Side-chain substitutions in a nanobody against a Paenibacillus maturase domain protein

The target is a group II intron maturase-specific domain-containing protein from Paenibacillus: MRSRSLLEHVEWLNPKIQGWRNYYYTNYSQLKLAKLDWYILQRLTRWYAKKRQRRRWMGSLQEVKYTAKQCGLKTLL

The starting nanobody, numbered sequentially along its chain, is: QVQLVESGGGLVQAEGSLRLSCLVSGDTDSYIYRGWYRQAPGKQREFVARIDYLDGTTYADSVRGRFTISKDNSKKTLYLQMGSLQPEDTAVYYCRLLPPSDYWGQGTQVTVSS

This is the structural model for those sequences.
């Protein structure tokens, strides 16, 4: 259930990320796009840490990075 | 504080190869993009290659197929394998780490002779 739940987040996010990329490509700097990608990762990690009731942010961050890769999360940059 | 130290530059003949290394020190676990840029004399710094936190890679058109970016997390090192080098690849090569901050190394000179 937990892998499906993160997959559901990725499936919800990807069309939005693609739309934002298409819109922002000519309007935003590389630095700003990279910061938006960073923000998305932080929000997923916060959600994951709360769902798992984990105290250790770095552990949650690494698990989210790994699982998001397996689920095919897109990036803005 | 984050520090980036490039190495592996030098003089090489056309069609030769070099491997650049970038040793990354400091608290970098939150950084999600790592890349290489270059600046030739009289030109603006230009993008060469980057790897993201999902291990996706992106290359400038001018280097695609000739250069390969990779990383070794256990050694905290970013690599750029450069093959089929041409005089036009002559530049100072910089590694970059971002976000949340934007860090650059001091650069390593690559010179390709004809």
């Amino acid at each position: 259930m937990r892998s499906r739940s993160l997959l559901e987040h990725v499936e919800w996010l990807n069309p939005k990320i693609q739309g934002w990329r298409n819109y922002y490509y000519t309007n935003y700097s590389q630095l700003k796009l990279a910061k938006l990608d960073w923000y998305i990762l932080q929000r997923l990690t916060r959600w994951y840490a709360k769902k798992r009731q984990r105290r250790r942010w770095m552990g949650s961050l690494q698990e989210v990075k790994y699982t998001a890769k397996q689920c095919g999360l897109k990036t803005l940059l | 504080q984050v520090q980036l130290v490039e190495s592996g530059g030098g003089l090489v003949q056309a069609e030769g190869s070099l491997r650049l290394s970038c040793l990354v020190s400091g608290d970098t676990d939150s950084y999600i993009y790592r890349g290489w840029y270059r600046q030739a004399p009289g030109k603006q710094r230009e993008f060469v290659a980057r790897i993201d936190y999902l291990d996706g890679t992106t290359y400038a058109d001018s280097v695609r197929g000739r250069f390969t970016i990779s990383k070794d997390n256990s050694k905290k090192t970013l690599y750029l394998q450069m093959g089929s080098l041409q005089p036009e690849d002559t530049a100072v090569y910089y590694c970059r780490l971002l976000p949340p901050s934007d860090y650059w190394g001091q650069g390593t000179q690559v010179t390709v002779s004809s």

All structures and outcomes here are computed predictions, and none rests on a binding measurement.

1. The first mutant combines S30M in CDR1 with R50E in CDR2. Binder Ser30 grazes target Trp38 and Leu61, while Arg50 rests against target Leu77. The modelled interface deteriorates relative to the starting design, which remains the baseline. Met30 only brushes Trp38, Glu50 finds no lasting partner, and hydrogen bonds from binder Asp29 and Tyr33 to target Lys65 and Thr75, respectively, disappear. Losing the arginine's packing may unsettle the fit, although either substitution could be responsible.

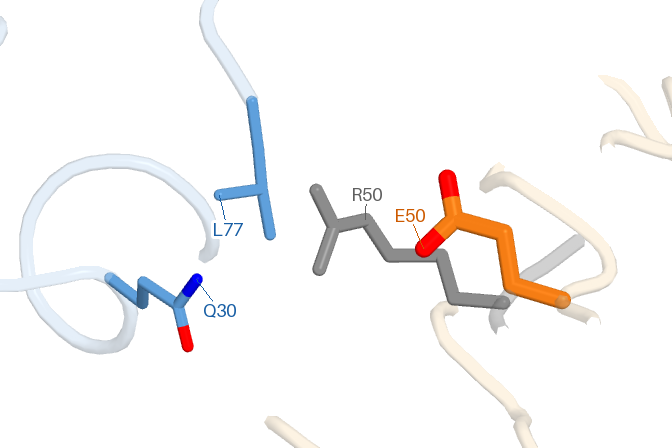
R50E near target Gln30 and Leu77, with the old side chain gray, the new one orange and target residues blue. Only one of the repeated predictions is pictured each time, with dashes for its possible hydrogen bonds; the text goes by what most predictions agree on, which may be fewer bonds.

2. S30L, I32M and Y33W all alter CDR1. Ser30 is peripheral, but Ile32 lies against target Asp37 and Trp38, and Tyr33 contacts target Ala34, Asp37 and Leu77 while hydrogen-bonding to Asp37 and Thr75. With these changes the modelled interface deteriorates. Leu30 makes only glancing contacts, Met32 trades Asp37 for target Leu41, and Trp33 keeps Ala34 and Leu77 but neither hydrogen bond. Extra hydrophobic bulk seems a poor replacement for the fit around Asp37.

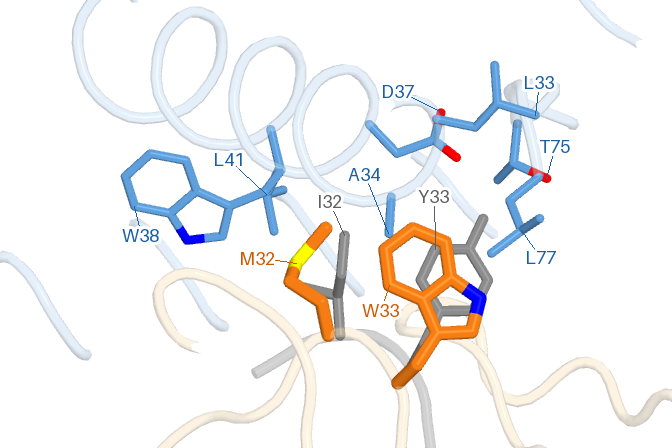
Y33W and I32M among target Ala34, Asp37, Trp38, Leu41, Thr75 and Leu77.

3. Next come D52N and Y53F in CDR2, with P99A in CDR3. Asp52 skims target Thr75, Tyr53 meets target Leu41 and Lys65, and Pro99 sits against target Ala34, Lys35 and Trp38. The modelled interface improves, and all three substitutions enter the baseline. Phe53 retains its predecessor's partners and adds target Leu73 and Thr75, Asn52 still skims Thr75, and Ala99 keeps only Ala34. Binder Leu98 and Asp102 gain contacts with target Gln30 and Leu31, respectively. A ring without a hydroxyl may suit the leucine-lined patch, and alanine may let CDR3 settle, but the contributions cannot be separated.

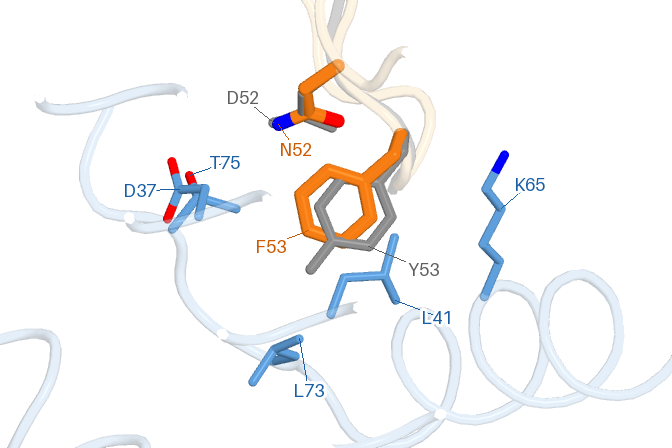
Y53F and D52N beside target Asp37, Leu41, Lys65, Leu73 and Thr75.

4. D55T replaces a CDR2 aspartate that forms a salt bridge with target Lys69, and L98F replaces a CDR3 leucine touching target Gln30, Leu31 and Ala34. The pair improves the modelled interface and is carried forward. Thr55 hydrogen-bonds to Lys69, Phe98 spans target Leu31, Ala34 and Leu77, and binder Arg50 gains a hydrogen bond to the Leu77 backbone. The larger ring plausibly fills this nonpolar surface better while threonine preserves a polar link, though neither is tested alone.

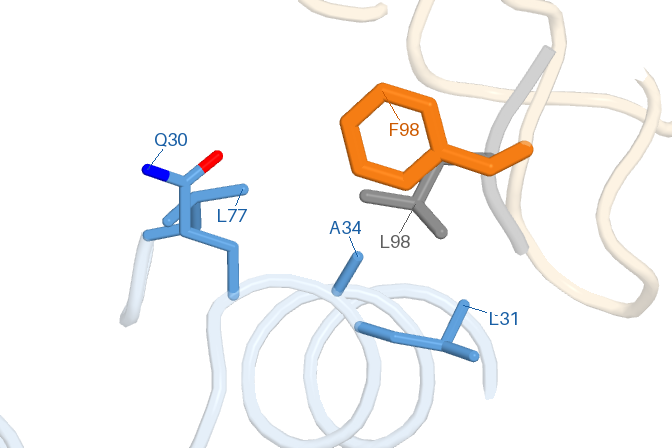
L98F with target Gln30, Leu31, Ala34 and Leu77.

5. I32M and L54R change two aliphatic residues: Ile32 adjoins target Asp37 and Trp38, and Leu54 lies on target Ala68, Lys69 and Leu73. The modelled interface deteriorates sharply. The nanobody can no longer be placed reliably, so its new contacts are unknown. One possible cause is that arginine brings a positive charge onto a largely nonpolar patch beside a lysine.

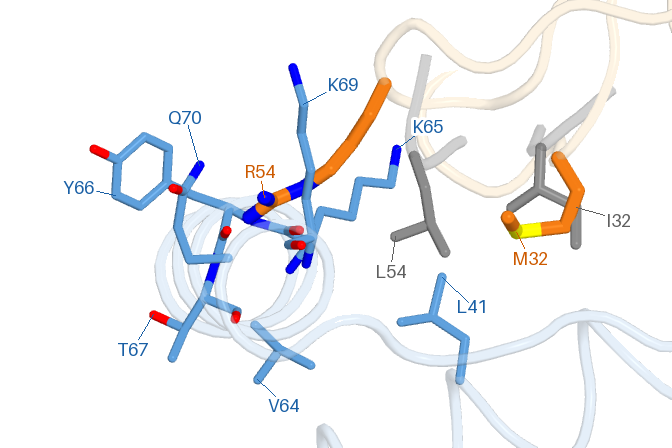
I32M and L54R laid onto the baseline's pose, near target Leu41, Lys65 and Lys69.

6. This mutant carries Y33F, T55D and S101D. Tyr33 hydrogen-bonds to target Asp37 and Thr55 to target Lys69, whereas Ser101 only brushes target Leu31. Here the modelled interface deteriorates. Phe33 preserves the ring's packing without the hydrogen bond, Asp55 restores the salt bridge, and Asp101 has no stable contact. Binder Arg50 also loses its bond to the target Leu77 backbone. The missing hydroxyl is a reasonable suspect, since a carboxylate covered by a ring benefits from a nearby donor.

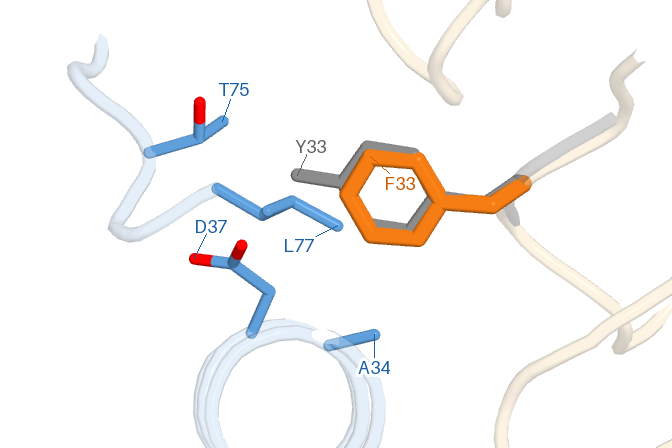
Y33F facing target Ala34, Asp37, Thr75 and Leu77.

7. Y31A shortens a residue that lightly touches target Lys65, and G56R adds a side chain where glycine has no regular partner. A large deterioration of the modelled interface follows. Ala31 still grazes Lys65, and Arg56 approaches the like charge of target Arg21. Despite some new contacts elsewhere, target Asp37 loses both its packing with binder Ile32 and its hydrogen bond with Tyr33. Charge repulsion could contribute, or Tyr31 may help hold CDR1 in shape.

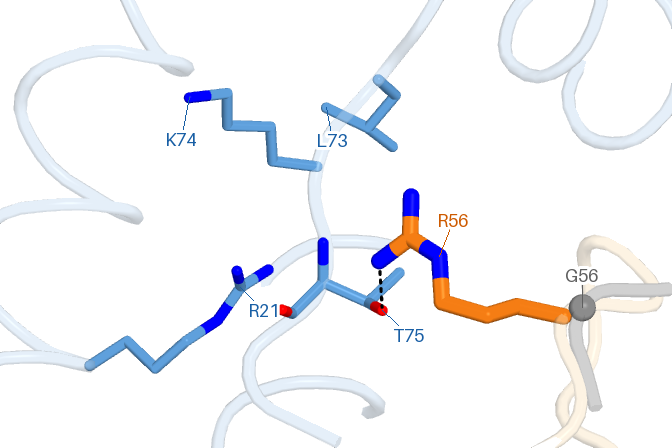
G56R near target Arg21, Leu73, Lys74 and Thr75.

8. T28S, S30L and S101D affect the rim. Thr28 has no persistent target contact, Ser30 skims target Trp38, Met58 and Leu61, and Ser101 skims target Leu31. The modelled interface is essentially unchanged, and the baseline stands. Leu30 now leans on Met58, while Ser28 and Asp101 remain as marginal as their predecessors. Added packing at this edge appears to be worth little.

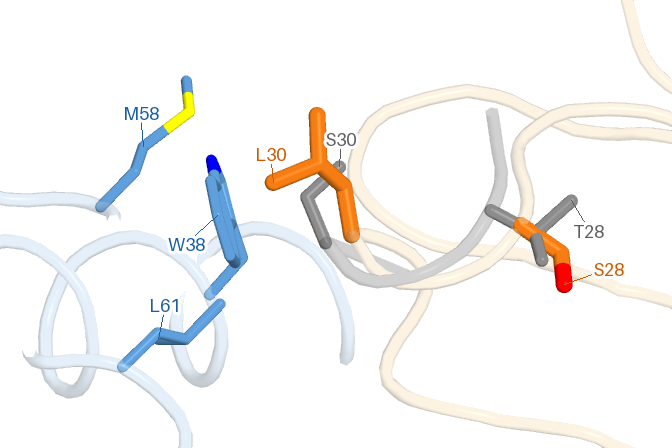
S30L and T28S with target Trp38, Met58 and Leu61.

9. T28S is now paired with G56R, at two positions that lack a steady hold on the target. The modelled interface stays about level. Ser28 remains unengaged, Arg56 hydrogen-bonds to the backbone of target Leu73, and binder Asp29 leaves target Met58. Because arginine is tolerated here, Y31A becomes the likelier source of the loss in mutant 7.

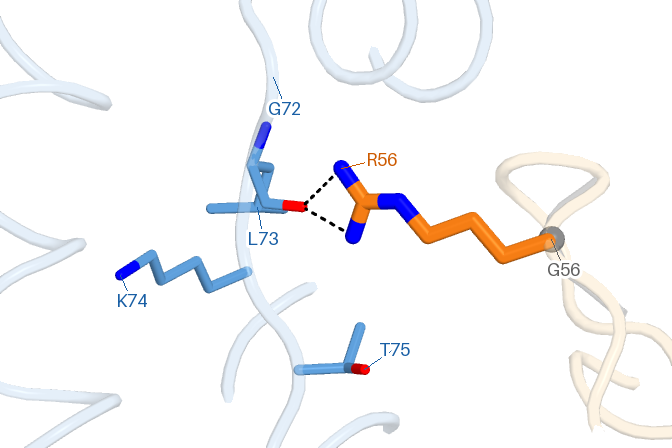
G56R alongside target Gly72, Leu73, Lys74 and Thr75.

10. S30L, G56R and S101D together replace the unengaged glycine and the serines that graze target Met58 and Leu31. No appreciable change in the modelled interface results. Leu30 meets target Trp38 and Met58, Arg56 bonds to the target Leu73 backbone, and Asp101 makes no lasting contact. The gains may be offset by the cost of ordering flexible side chains, or by binder Asp29 again leaving Met58.

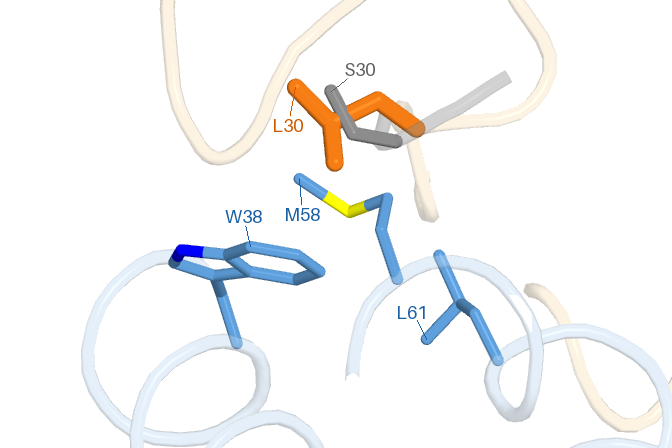
S30L beside target Trp38, Met58 and Leu61.

11. Y33F removes one hydroxyl and F53Y adds another. In the baseline, Tyr33 bonds to target Asp37, and Phe53 nestles among target Leu41, Lys65, Leu73 and Thr75. The modelled interface deteriorates markedly. Phe33 keeps its packing but lacks the bond, and Tyr53 no longer reaches Leu73. Together with mutant 3, this suggests that the two ring sites differ: a hydroxyl suits the one facing a carboxylate, and a bare ring suits the one between leucines.

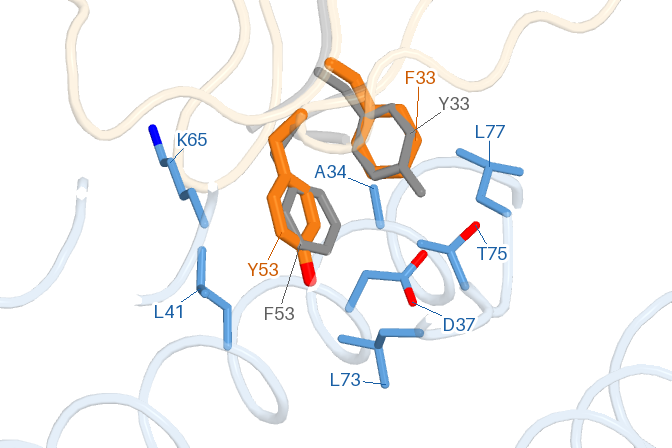
F53Y and Y33F among target Ala34, Asp37, Leu41, Lys65, Leu73, Thr75 and Leu77.

12. R50P, N52S and P100Q involve both CDR2 and CDR3. Arg50 lies against target Leu77 and bonds to its backbone, Asn52 brushes target Thr75, and Pro100 rests on target Trp38. The combination makes the modelled interface deteriorate severely. No dependable arrangement of the complex emerges, so contacts cannot explain the result. Proline lacks arginine's hydrogen-bond donors and may distort the backbone at position 50, while glutamine gives up a rigid ring well suited to tryptophan.

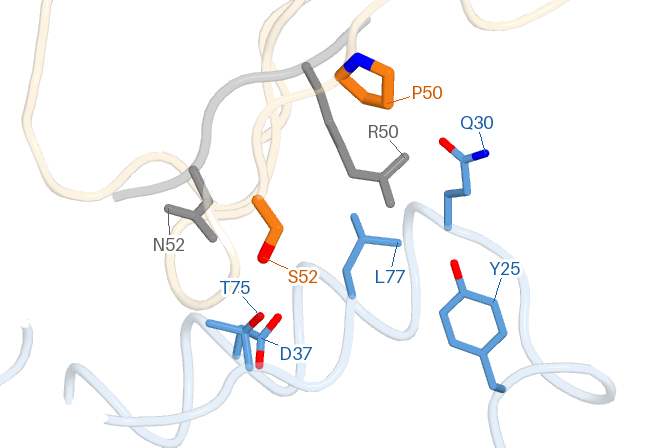
R50P and N52S superimposed on the baseline's pose, with target Tyr25, Gln30, Asp37, Thr75 and Leu77.

13. A99V and S101V enlarge two CDR3 residues. Ala99 contacts target Ala34, and Ser101 scarcely reaches target Leu31. The modelled interface deteriorates greatly. Val99 touches target Lys35 and Trp38 as well as Ala34, and Val101 has no settled partner. Elsewhere, the binder's framework Tyr37 loses its hydrogen bond to target Gln30, and Phe53 parts from target Leu73. Branched side chains may shift the loop or the whole binder, adding local contact at the expense of the wider fit.

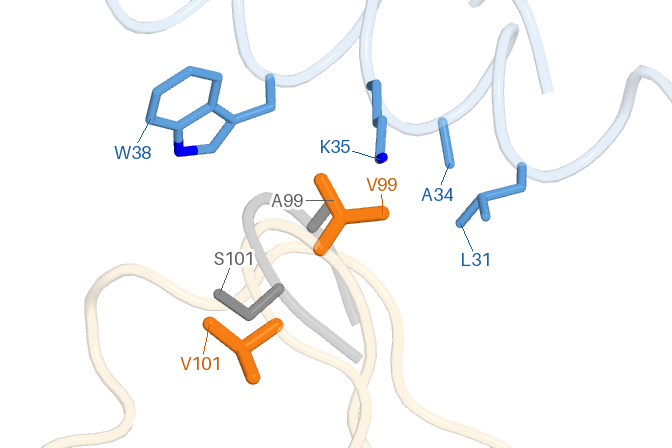
A99V and S101V near target Leu31, Ala34, Lys35 and Trp38.

14. Y33F is combined with L54W. The tyrosine bonds to target Asp37, and the leucine covers target Ala68, Lys69 and Leu73. The result is a steep deterioration of the modelled interface. Trp54 leaves Ala68, spreads onto target Leu41 and Thr75, and bonds to the Leu73 backbone, while binder Phe53 loses Leu41 and Leu73. Tryptophan seems to crowd out its neighbour, probably compounding the absent hydrogen bond at Phe33.

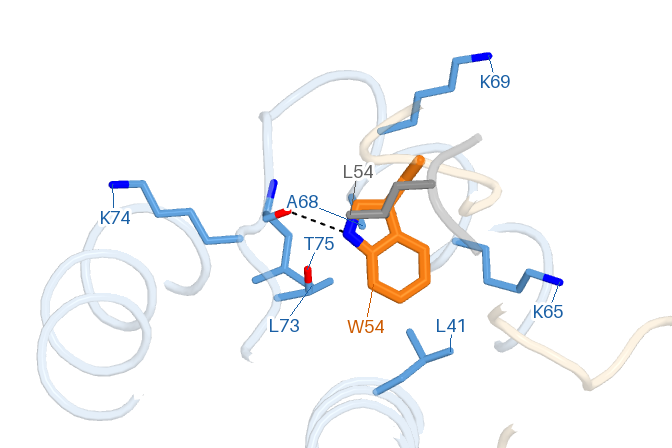
L54W among target Leu41, Ala68, Lys69, Leu73 and Thr75.

15. S30L and G56R appear as a pair, replacing the serine that skims target Trp38, Met58 and Leu61 and the glycine with no fixed partner. The modelled interface holds roughly steady. Leu30 takes up contact with Met58 as binder Asp29 loses it, and Arg56 hydrogen-bonds to target Thr75 while lying near target Arg21. Proximity to that charge therefore seems insufficient to explain mutant 7.

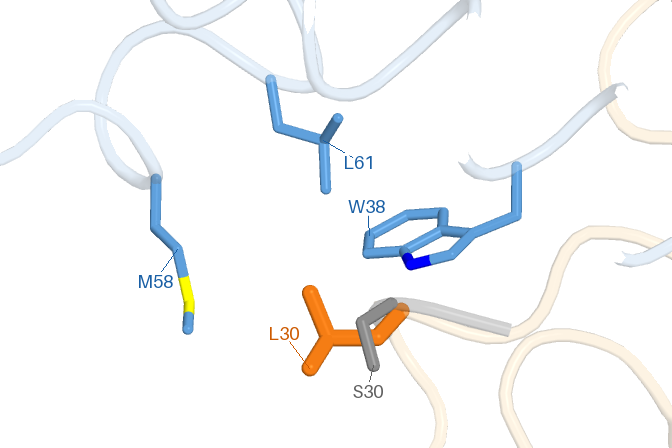
S30L near target Trp38, Met58 and Leu61.

16. I32N makes the residue against target Asp37 and Trp38 polar, and L54A trims the one on target Ala68, Lys69 and Leu73. The modelled interface deteriorates substantially. Asn32 retains only Trp38, and Ala54 only Lys69. Lost nonpolar packing is the likely cause, although the share of each site is unknown.

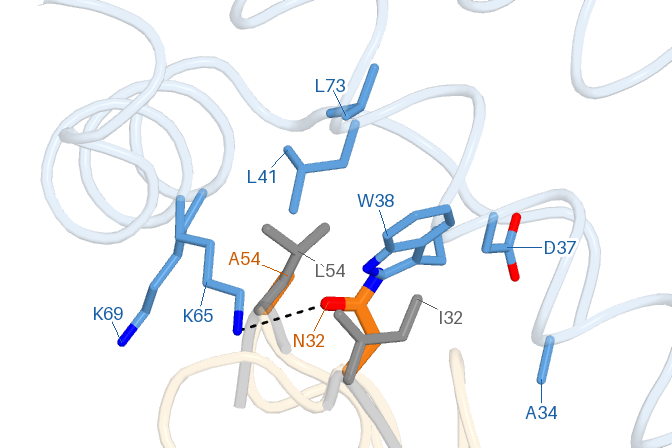
I32N and L54A with target Asp37, Trp38, Lys69 and Leu73.

17. S30L and S101D are joined by T57I. The serines lightly touch the target around Met58 and Leu31, and Thr57 has no consistent partner. These substitutions leave the modelled interface much as it is. Leu30 grazes target Trp38, Trp57, Met58 and Leu61, Asp101 grazes Leu31, and binder Ile57 stays unengaged. All three probably bury too little surface to matter.

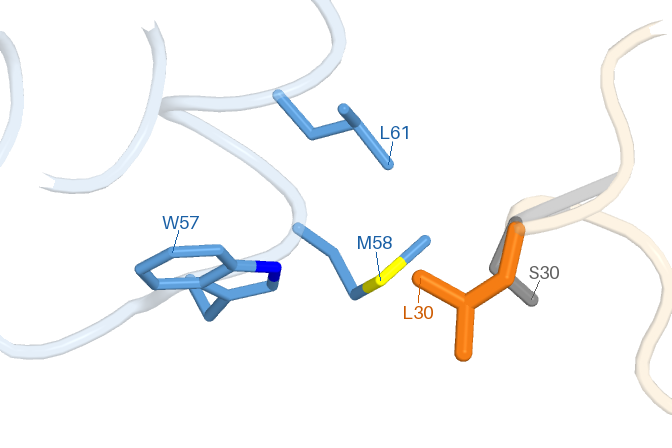
S30L beside target Trp57, Met58 and Leu61.

18. Y33F and T55D replace the hydrogen-bond partners of target Asp37 and Lys69. The modelled interface deteriorates strongly. Phe33 keeps only its packing, and Asp55 lies against Lys69 in a salt bridge. Binder Arg50 switches its hydrogen bond from target Leu77 to Gln30, and binder Asp102 leaves target Leu31. The salt bridge apparently cannot repay these losses. Mutant 6 differs only by S101D and suffers less, which the contacts do not clearly explain.

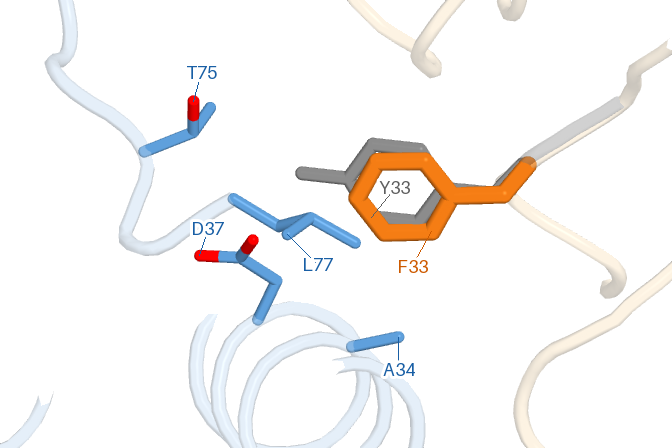
Y33F with target Ala34, Asp37, Thr75 and Leu77.

The best design overall is mutant 4, which carries D52N, Y53F, D55T, L98F and P99A. Its modelled interface is greatly improved over the start and is predicted with confidence. Its sequence is: QVQLVESGGGLVQAEGSLRLSCLVSGDTDSYIYRGWYRQAPGKQREFVARINFLTGTTYADSVRGRFTISKDNSKKTLYLQMGSLQPEDTAVYYCRLFAPSDYWGQGTQVTVSS

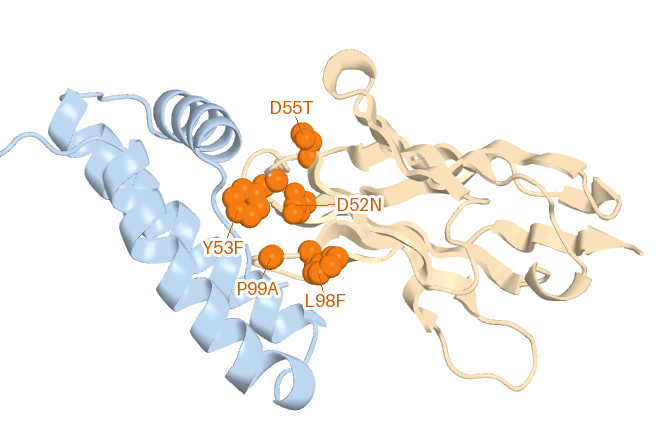
The whole final complex, with the target pale blue, the binder pale orange and side chains that differ from the start as orange spheres.

For this target, the predictions favor closely fitted nonpolar side chains supported by well-placed hydrogen bonds. Binder Phe53 and Leu54 cover the patch formed by target Leu41, Ala68, Leu73 and the adjacent lysines. Phe98 spans target Leu31, Ala34 and Leu77, Ile32 and Pro100 meet target Trp38, and a small residue at binder position 99 appears to fit best against Ala34. The favored polar links run from Tyr33 to target Asp37, Tyr37 to target Gln30, Arg50 to the target Leu77 backbone, and Thr55 to target Lys69.

The predictions disfavor designs that lose the binder's Tyr33 hydroxyl, replace Ile32 or Arg50, shorten Tyr31, put valine at 99, or make position 54 charged, much larger or much smaller. Each of these warnings is inferred from combined substitutions. Binder positions 28, 30, 56, 57 and 101 can tolerate change, but the extra contacts made at this rim bring no predicted gain in binding.